Scientist: The target is a DUF5678 domain-containing protein from Chloroflexota, with this sequence: MGIVLKEPTLVWQIEQLASQSTRPVEQVLEMAVRTYLDERECDAIHIETEAFWAMHDELLSKFTGQYVAMFHGDVIDYGPDASILEQRVRERLGLLPVLIAPVEPGPRRDLRWRGGRIEAAR

The starting minibinder is: SLLERLARLLFAGVDVKYVRIVQLEDDIYAISVTVEAAEAPYVLEQVENFRAGRPNPPLGISYHNFRPRFEVLSVEEERRGDDVTITVRLRRR

The two are predicted to dock like this:
């Protein structure tokens, strides 16, 4: 079964982009969908990360020394072995975004780039 | 982007001089990082942890969400004096 894009303005815009880039319309549409889905997944992981740190003190009292799986802002599973926990989460939720992280004392660690910059190019 | 988040996990805690992310083909990307030679073994270990399905020990955050989306195709290392550039080529699924 196929998916049909019916909005005339969107169809016209996709056709213009395909023409401008000398790409098949299907390829442009696929790239657009992949980009959207990637951003939705990135946002979901961010939300779970923020939830993890927002409840970190509670997690320490309950799960110190273990990994937790965060989904939709809650702990849905936990365990001492990250790989086993990952397997259980995969079986239960498939490819849905889930944060799996160890519960350890200490402040939230920041990523630091000294003197460097990130360059994303198409 | 999802790829940028993966790069941040791979290089967490590293003193980087330069990070470059490029699209090579519709579904093939390269992440390049330039670091001092002393940092290179650590970066390579993190890439191997990702490839092998092991956790990211420095942050502890699992690569769980990224492994189904990205397949490591190659890891290349180029030394230039005291600097090392490590390039990871990935297929986006």
């Amino acid at each position: 079964m196929g998916i049909v894009l019916k909005e005339p303005t969107l169809v016209w815009q996709i056709e213009q982009l395909a023409s401008q880039s000398t790409r098949p319309v299907e390829q442009v549409l696929e790239m657009a969908v992949r980009t959207y889905l990637d951003e939705r997944e990135c946002d979901a992981i961010h939300i779970e990360t923020e939830a993890f740190w927002a409840m970190h003190d509670e997690l320490l009292s309950k799960f110190t020394g273990q990994y937790v799986a965060m989904f939709h802002g809650d702990v849905i599973d936990y365990g001492p072995d990250a790989s086993i926990l990952e397997q259980r989460v995969r079986e239960r939720l498939g490819l849905l975004p889930v944060l799996i992280a160890p519960v350890e004392p200490g402040p939230r660690r920041d990523l630091r780039w000294r003197g460097g910059r990130i360059e994303a190019a198409r | 982007s999802l790829l940028e988040r993966l790069a941040r996990l791979l290089f967490a805690g590293v003193d980087v001089k330069y990070v470059r992310i490029v699209q090579l083909e519709d579904d093939i990307y390269a992440i390049s990082v330039t670091v001092e030679a002393a940092e290179a073994p650590y970066v390579l270990e993190q890439v191997e942890n990702f490839r092998a399905g092991r956790p990211n020990p420095p942050l502890g955050i699992s690569y769980h969400n990224f492994r189904p989306r990205f397949e490591v195709l190659s890891v290349e290392e180029e030394r230039r004096g005291d600097d090392v550039t490590i390039t990871v080529r990935l297929r986006r699924r």

Colleague: All the structures and binding outcomes here are computational predictions, and none has been measured.

Scientist: True or false: the binder's Arg69Asp mutant binds less tightly than its parent, the starting design.

Colleague: True, far less tightly in the prediction. The binder's loop residue Arg69 forms a salt bridge with target Glu41 and rests against target Leu95. With aspartate, no reliable bound arrangement emerges. A short, negative side chain probably both repels Glu41 and fails to reach Leu95.

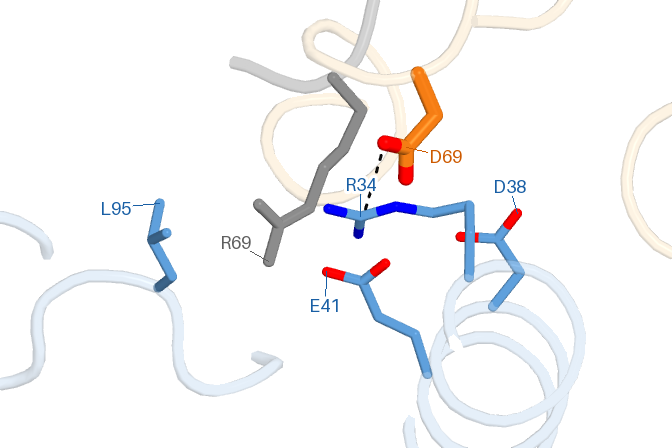
Arg69Asp, with the old side chain in gray, the new one in orange, and target Arg34, Asp38, Glu41 and Leu95 in blue. Each close-up shows one of several predicted models, with close polar atoms joined by dashes; the description keeps to bonds found in a majority of the models.

Scientist: Is Phe66Gln a weaker or stronger partner for the target?

Colleague: Much weaker, the prediction suggests. In the parent, this loop phenylalanine lies against target Ile45, whereas the mutant cannot be placed on the target with any certainty. A polar amide is presumably a poor substitute for the ring on that hydrophobic surface.

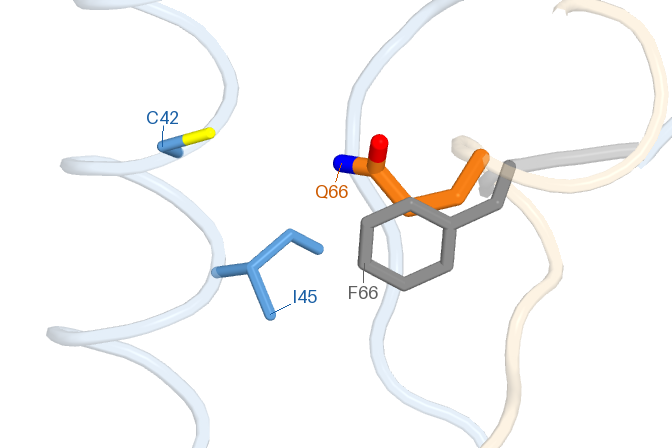
Phe66Gln beside target Cys42 and Ile45.

Scientist: True or false: relative to the parent, Gly53Ala would favor binding.

Colleague: False; it is predicted to disfavor binding strongly. The loop glycine only grazes target Ser83 and Glu86, while alanine's backbone hydrogen-bonds to Ser83. Binder Tyr18 and Pro68 gain contacts too, though binder Arg5 leaves target Ile45. These changes don't explain so large a loss; perhaps the loop needs glycine's backbone freedom.

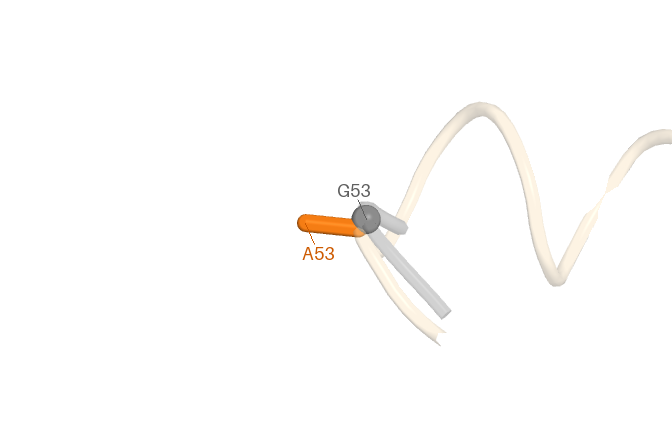
Gly53Ala, with no target residue near enough to draw.

Scientist: True or false: Val14Ala/Asn65Met binds less tightly than the parent.

Colleague: True, as modelled. Both positions are in binder loops. Ala14 loses valine's faint contact with target Arg112 and Trp113. Met65 still lies against target Ile45 and Pro97, but trades asparagine's hydrogen bond to the target's Val98 backbone for packing. Binder His64 also loses its hydrogen bonding to target Arg90. The lost polar contacts may matter, but neither substitution is tested alone.

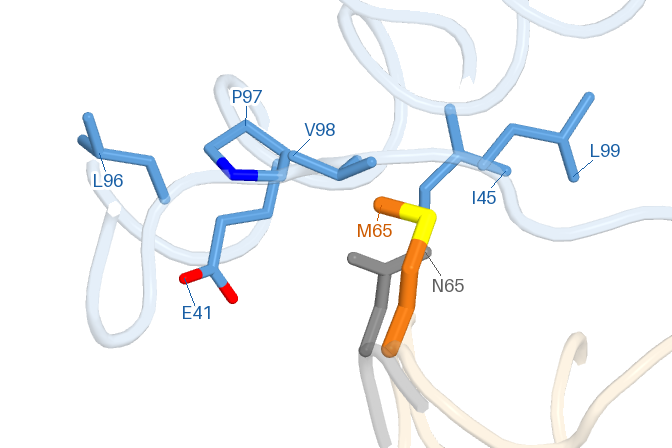
Asn65Met among target residues including Ile45, Pro97 and Val98.

Scientist: Does Asp26Asn make a weaker or stronger partner?

Colleague: Weaker, by prediction. The binder's loop aspartate makes a salt bridge with target Arg23 and a hydrogen bond to target Gln27; asparagine merely rests against Gln27. Since the side chains are nearly the same shape, the negative charge is probably what counts.

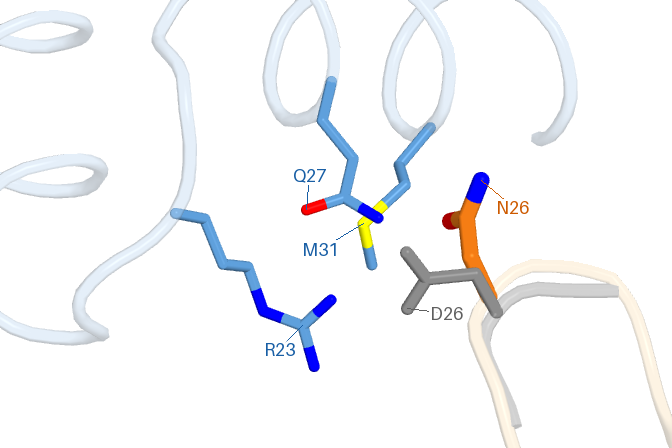
Asp26Asn with target Arg23, Gln27 and Met31.

Scientist: True or false: Arg8Val/Leu59Thr would favor binding.

Colleague: True in the prediction, and this mutant becomes the parent. Val8, in the binder's first helix, keeps arginine's packing against target Leu111 and Trp113. In the loop, Thr59 only brushes target Leu111, where leucine sits more firmly. Valine may suit that hydrophobic patch by covering it without a charge, but the credit belongs to the pair.

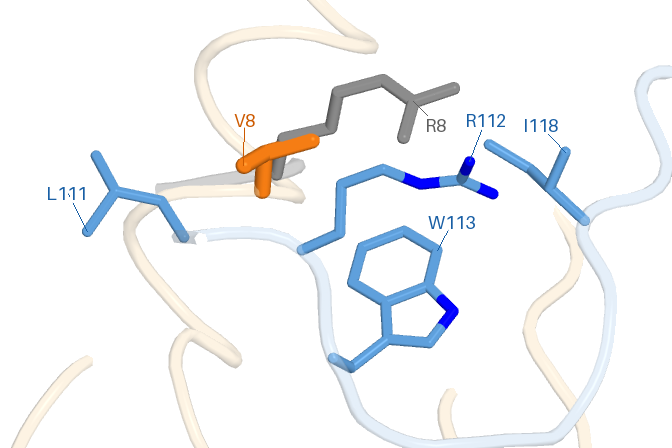
Arg8Val with target Leu111, Arg112, Trp113 and Ile118.

Scientist: True or false: Arg5Gln/Arg20Lys binds less tightly than this new parent.

Colleague: True, its computed binding is weaker. Helix position 5 touches target Cys42 with either side chain, and strand position 20 stays at the fringe of target Glu119. The contacts don't account for the decline.

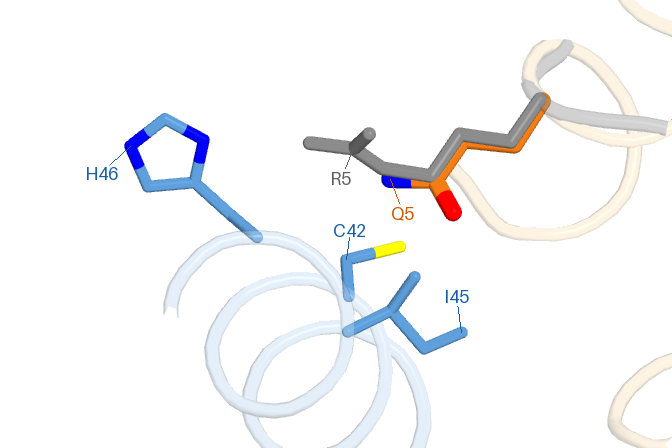
Arg5Gln near target Cys42, Ile45 and His46.

Scientist: Is Leu9Gly a weaker or stronger partner?

Colleague: It is expected to be far weaker. Binder Leu9 hardly reaches target Leu111, yet with glycine the binder shifts position. Its Arg5 finds salt bridges with target Glu39 and Asp43, while its Phe11 leaves target Trp113 and its Leu2 leaves target Glu41. Glycine tends to destabilize helices, so leucine probably supports the first helix as it faces the target.

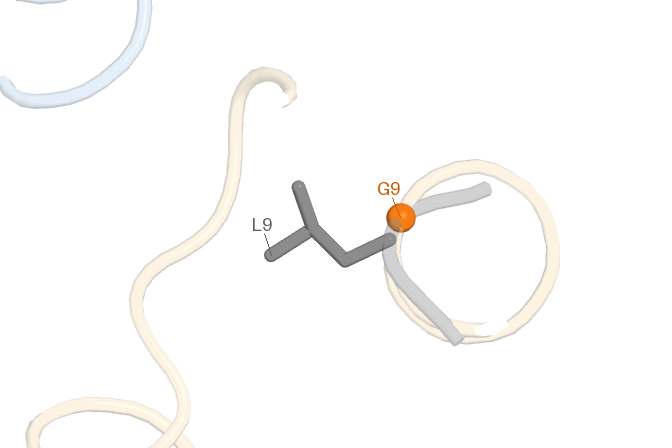
Leu9Gly, with the old binder laid onto the new pose and no target residue within drawing range.

Scientist: Relative to the parent, would Pro57Leu favor binding?

Colleague: Yes, predicted binding improves, so the substitution is carried forward. Neither residue at this loop position makes lasting contact with the target, so the contacts offer no explanation. Removing proline's backbone constraint might let the loop settle more comfortably.

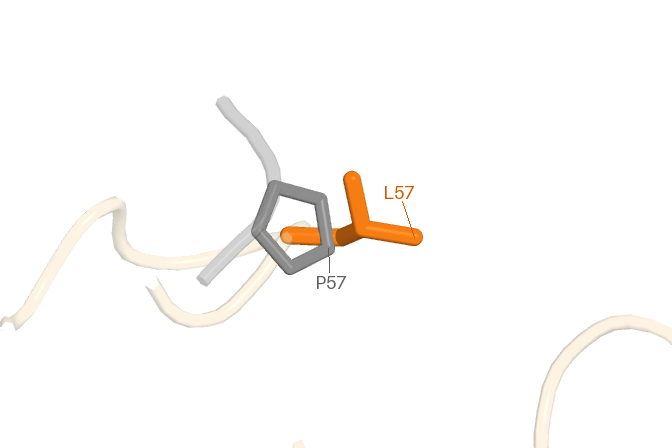
Pro57Leu, with no target residue close enough to show.

Scientist: True or false: Val16Leu/Gly53Trp binds less tightly than the parent.

Colleague: True, by a wide predicted margin. In the parent's loops, Val16 leans on target Trp113 and the Gly53 backbone now hydrogen-bonds to target Ser83. The mutant yields no trustworthy complex. Gly53Ala makes position 53 the natural suspect, although the larger leucine could contribute.

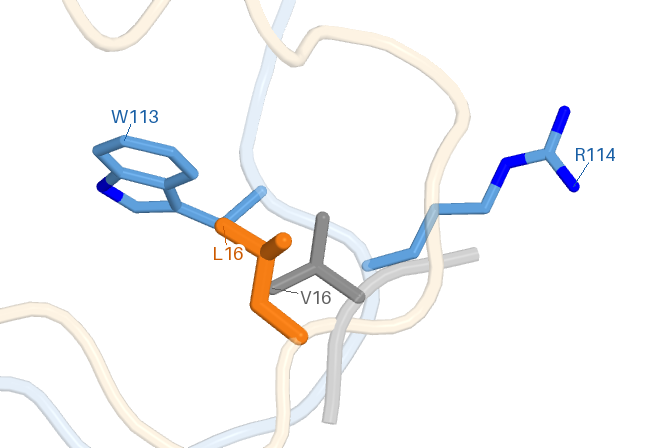
Val16Leu beside target Trp113 and Arg114.

Scientist: Is Phe11Ala/His64Asn weaker or stronger as a partner?

Colleague: Much weaker, as computed. In the binder's first helix, Ala11 retains little of phenylalanine's contact with target Trp113. In the loop, Asn64 gains hydrogen bonds to the target backbone at Gly94, Leu96 and Val98, but gives up histidine's packing against target Glu86, Arg90 and Ile100. The new bonds apparently cannot make up for removing the rings, though which ring matters more is unresolved.

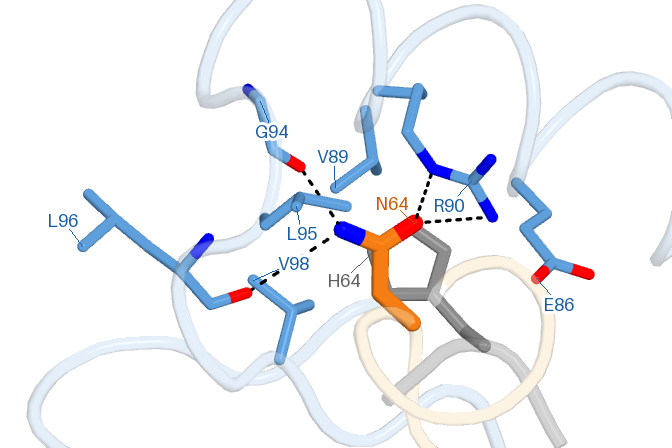
His64Asn among target residues including Val89, Arg90, Gly94, Leu96 and Val98.

Scientist: True or false: Ile21Asp would favor binding.

Colleague: False; it is expected to disfavor binding severely. Ile21, in the binder's first strand, pairs its backbone with target Arg117 and Glu119 and sets its side chain against target Ile118. Aspartate leaves the binder without a dependable placement. Being charged and a poor strand former, it plausibly disrupts both packing and pairing.

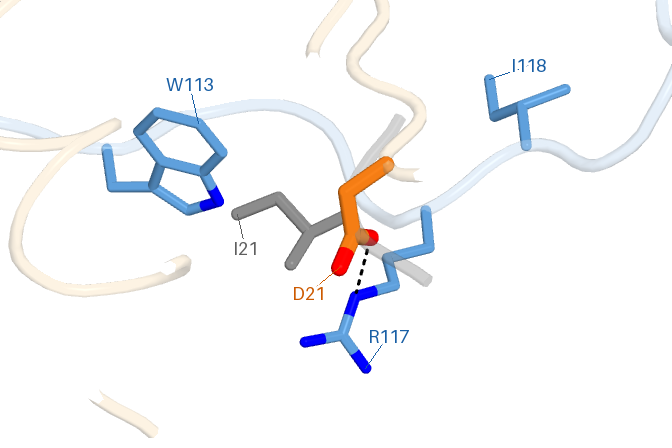
Ile21Asp with target Trp113, Arg117 and Ile118.

Scientist: True or false: Arg5Ala/Arg69Lys binds less tightly than the parent.

Colleague: True, modelled binding falls sharply. Binder Ala5 scarcely reaches target Cys42, and Lys69 keeps the salt bridge with target Glu41 but loses arginine's contact with target Leu95. Preserving that bridge is not enough here, which suggests that packing by one or both arginines matters.

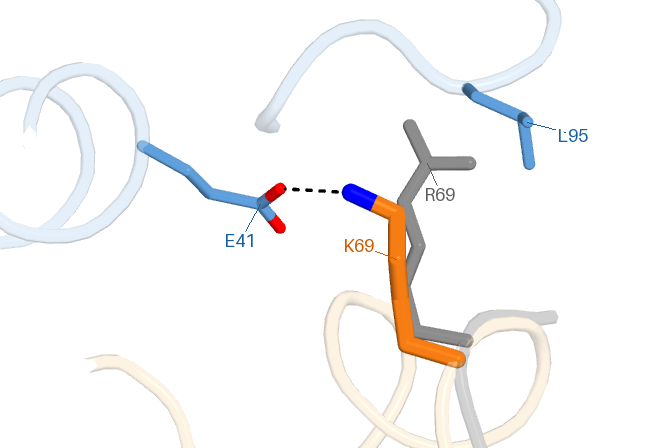
Arg69Lys beside target Glu41 and Leu95.

Scientist: Is Pro58Glu a weaker or stronger partner?

Colleague: Stronger, according to the prediction, and it becomes the parent. The loop proline only skims target Arg109, whereas glutamate lies along it and forms a salt bridge. That charge pairing seems to outweigh losses elsewhere, including the bridge between binder Arg67 and target Glu86.

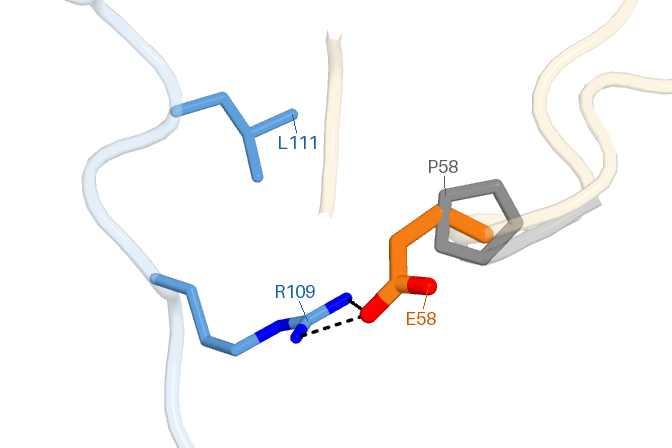
Pro58Glu with target Arg109 and Leu111.

Scientist: True or false: relative to that parent, His64Phe would favor binding.

Colleague: False; predicted binding is about the same, so histidine stays. Phenylalanine keeps the packing against target Val89, Arg90 and Ile100 and adds target Glu86 and Val98, but cannot make histidine's side-chain hydrogen bond to Arg90. Broader packing may offset the missing bond.

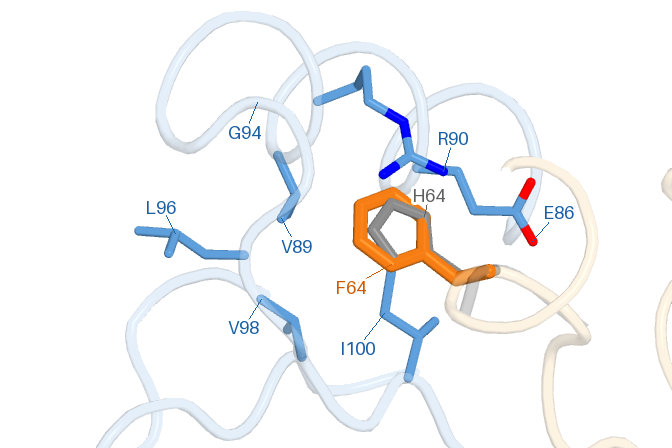
His64Phe among target residues including Glu86, Val89, Arg90, Val98 and Ile100.

Scientist: True or false: Val16Thr/Ile21Met binds less tightly than the parent.

Colleague: False; computed binding is roughly equal, and the parent is kept. Binder Thr16, shaped like valine, still meets target Trp113. Met21 touches target Ile118 and Trp113 but loses the backbone pairing, while binder Tyr18 gains contacts with target Arg117 and Glu119. The gains and losses may cancel.

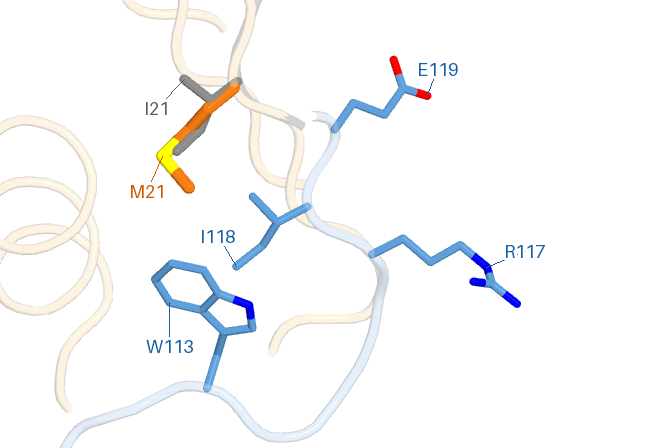
Ile21Met with target Trp113, Arg117, Ile118 and Glu119.

Scientist: Does Thr59Ile/Arg69Met make a weaker or stronger partner?

Colleague: A far weaker one in the prediction. In this parent, Thr59 rests on target Leu111 and Arg69 pairs with target Glu41; the mutant has no convincing bound structure. Methionine cannot form that salt bridge, a likely cause given Arg69Asp, but isoleucine's part cannot be separated out.

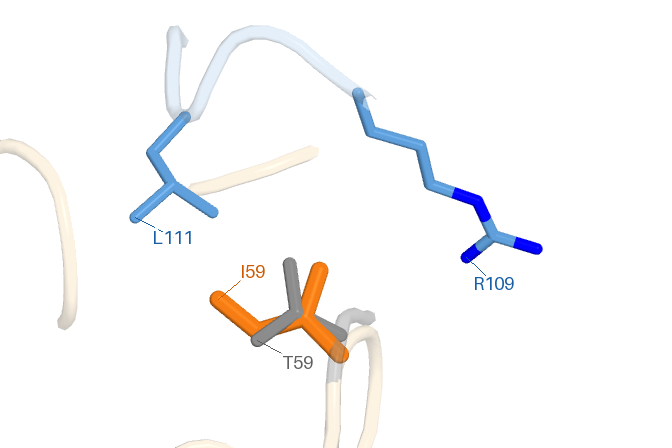
Thr59Ile near target Arg109 and Leu111.

Scientist: True or false: Glu4Ser would favor binding.

Colleague: False; modelled binding is essentially unaffected, and Glu4 stays. This glutamate in the binder's first helix touches target Ile118, while serine makes no consistent contact. That interaction appears to contribute little.

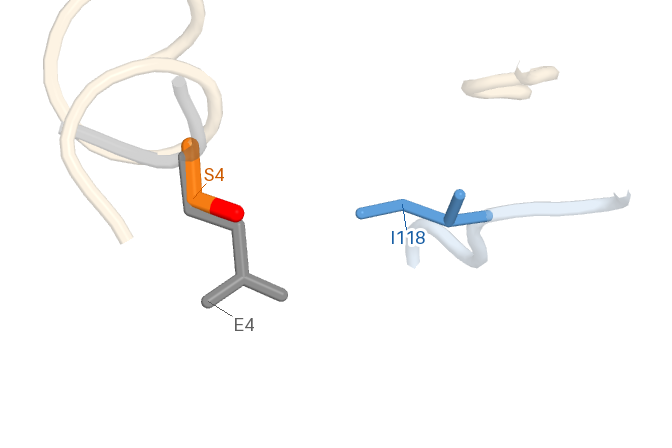
Glu4Ser with target Ile118.

Scientist: True or false: Pro68Leu binds less tightly than the parent.

Colleague: True, it is predicted to bind less tightly. The loop leucine keeps proline's contact with target Leu95 and adds target Arg90. However, binder Gln23 loses its backbone hydrogen bonds to target Glu119 and Ala121, and binder His64 leaves target Val89. Proline's rigidity may help hold the wider interface in register.

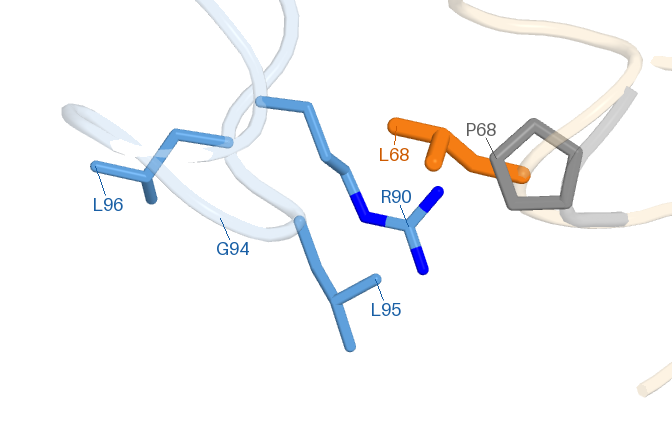
Pro68Leu with target Arg90, Gly94, Leu95 and Leu96.

Scientist: Which design comes out best overall?

Colleague: The one carrying Arg8Val/Pro57Leu/Pro58Glu/Leu59Thr, with a confidently modelled interface and far better predicted binding than the start. Its sequence is: SLLERLAVLLFAGVDVKYVRIVQLEDDIYAISVTVEAAEAPYVLEQVENFRAGRPNLETGISYHNFRPRFEVLSVEEERRGDDVTITVRLRRR

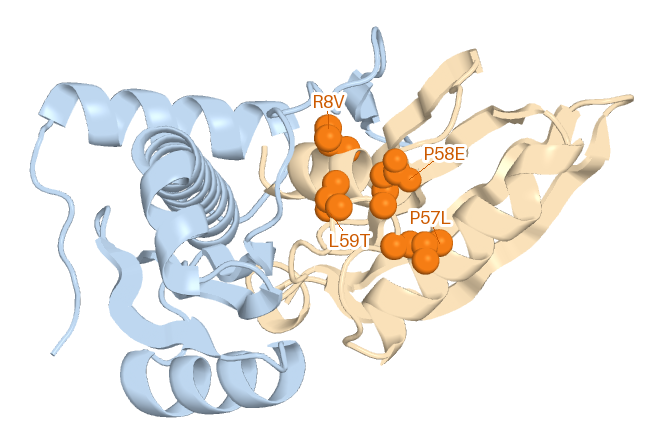
The whole final complex, with the target in pale blue, the binder in pale orange and the side chains that differ from the start as orange spheres.

Scientist: So what does this target want from a binder?

Colleague: The predictions favor complementary charges in the binder's loops: Asp26 for target Arg23, Glu58 for target Arg109, and Arg69 for target Glu41. They also favor hydrophobic cover over the target's Leu111 and Trp113 patch, supplied here by binder residues including Val8, Phe11 and Val16. The binder's first strand pairs with the target backbone from Arg117 to Ala121, with a nonpolar residue at position 21 facing target Ile118. Binder position 64 suits a ring, either histidine or phenylalanine, against target Val89, Arg90 and Ile100.

They argue against neutralizing binder Asp26, reversing the charge at 69, or putting aspartate at 21 or glutamine at 66. Residues that may shape the binder deserve equal care: the predictions favor keeping Leu9, Gly53 and Pro68, and prefer leucine to proline at 57. Judge any added contact against what it costs across the rest of the interface.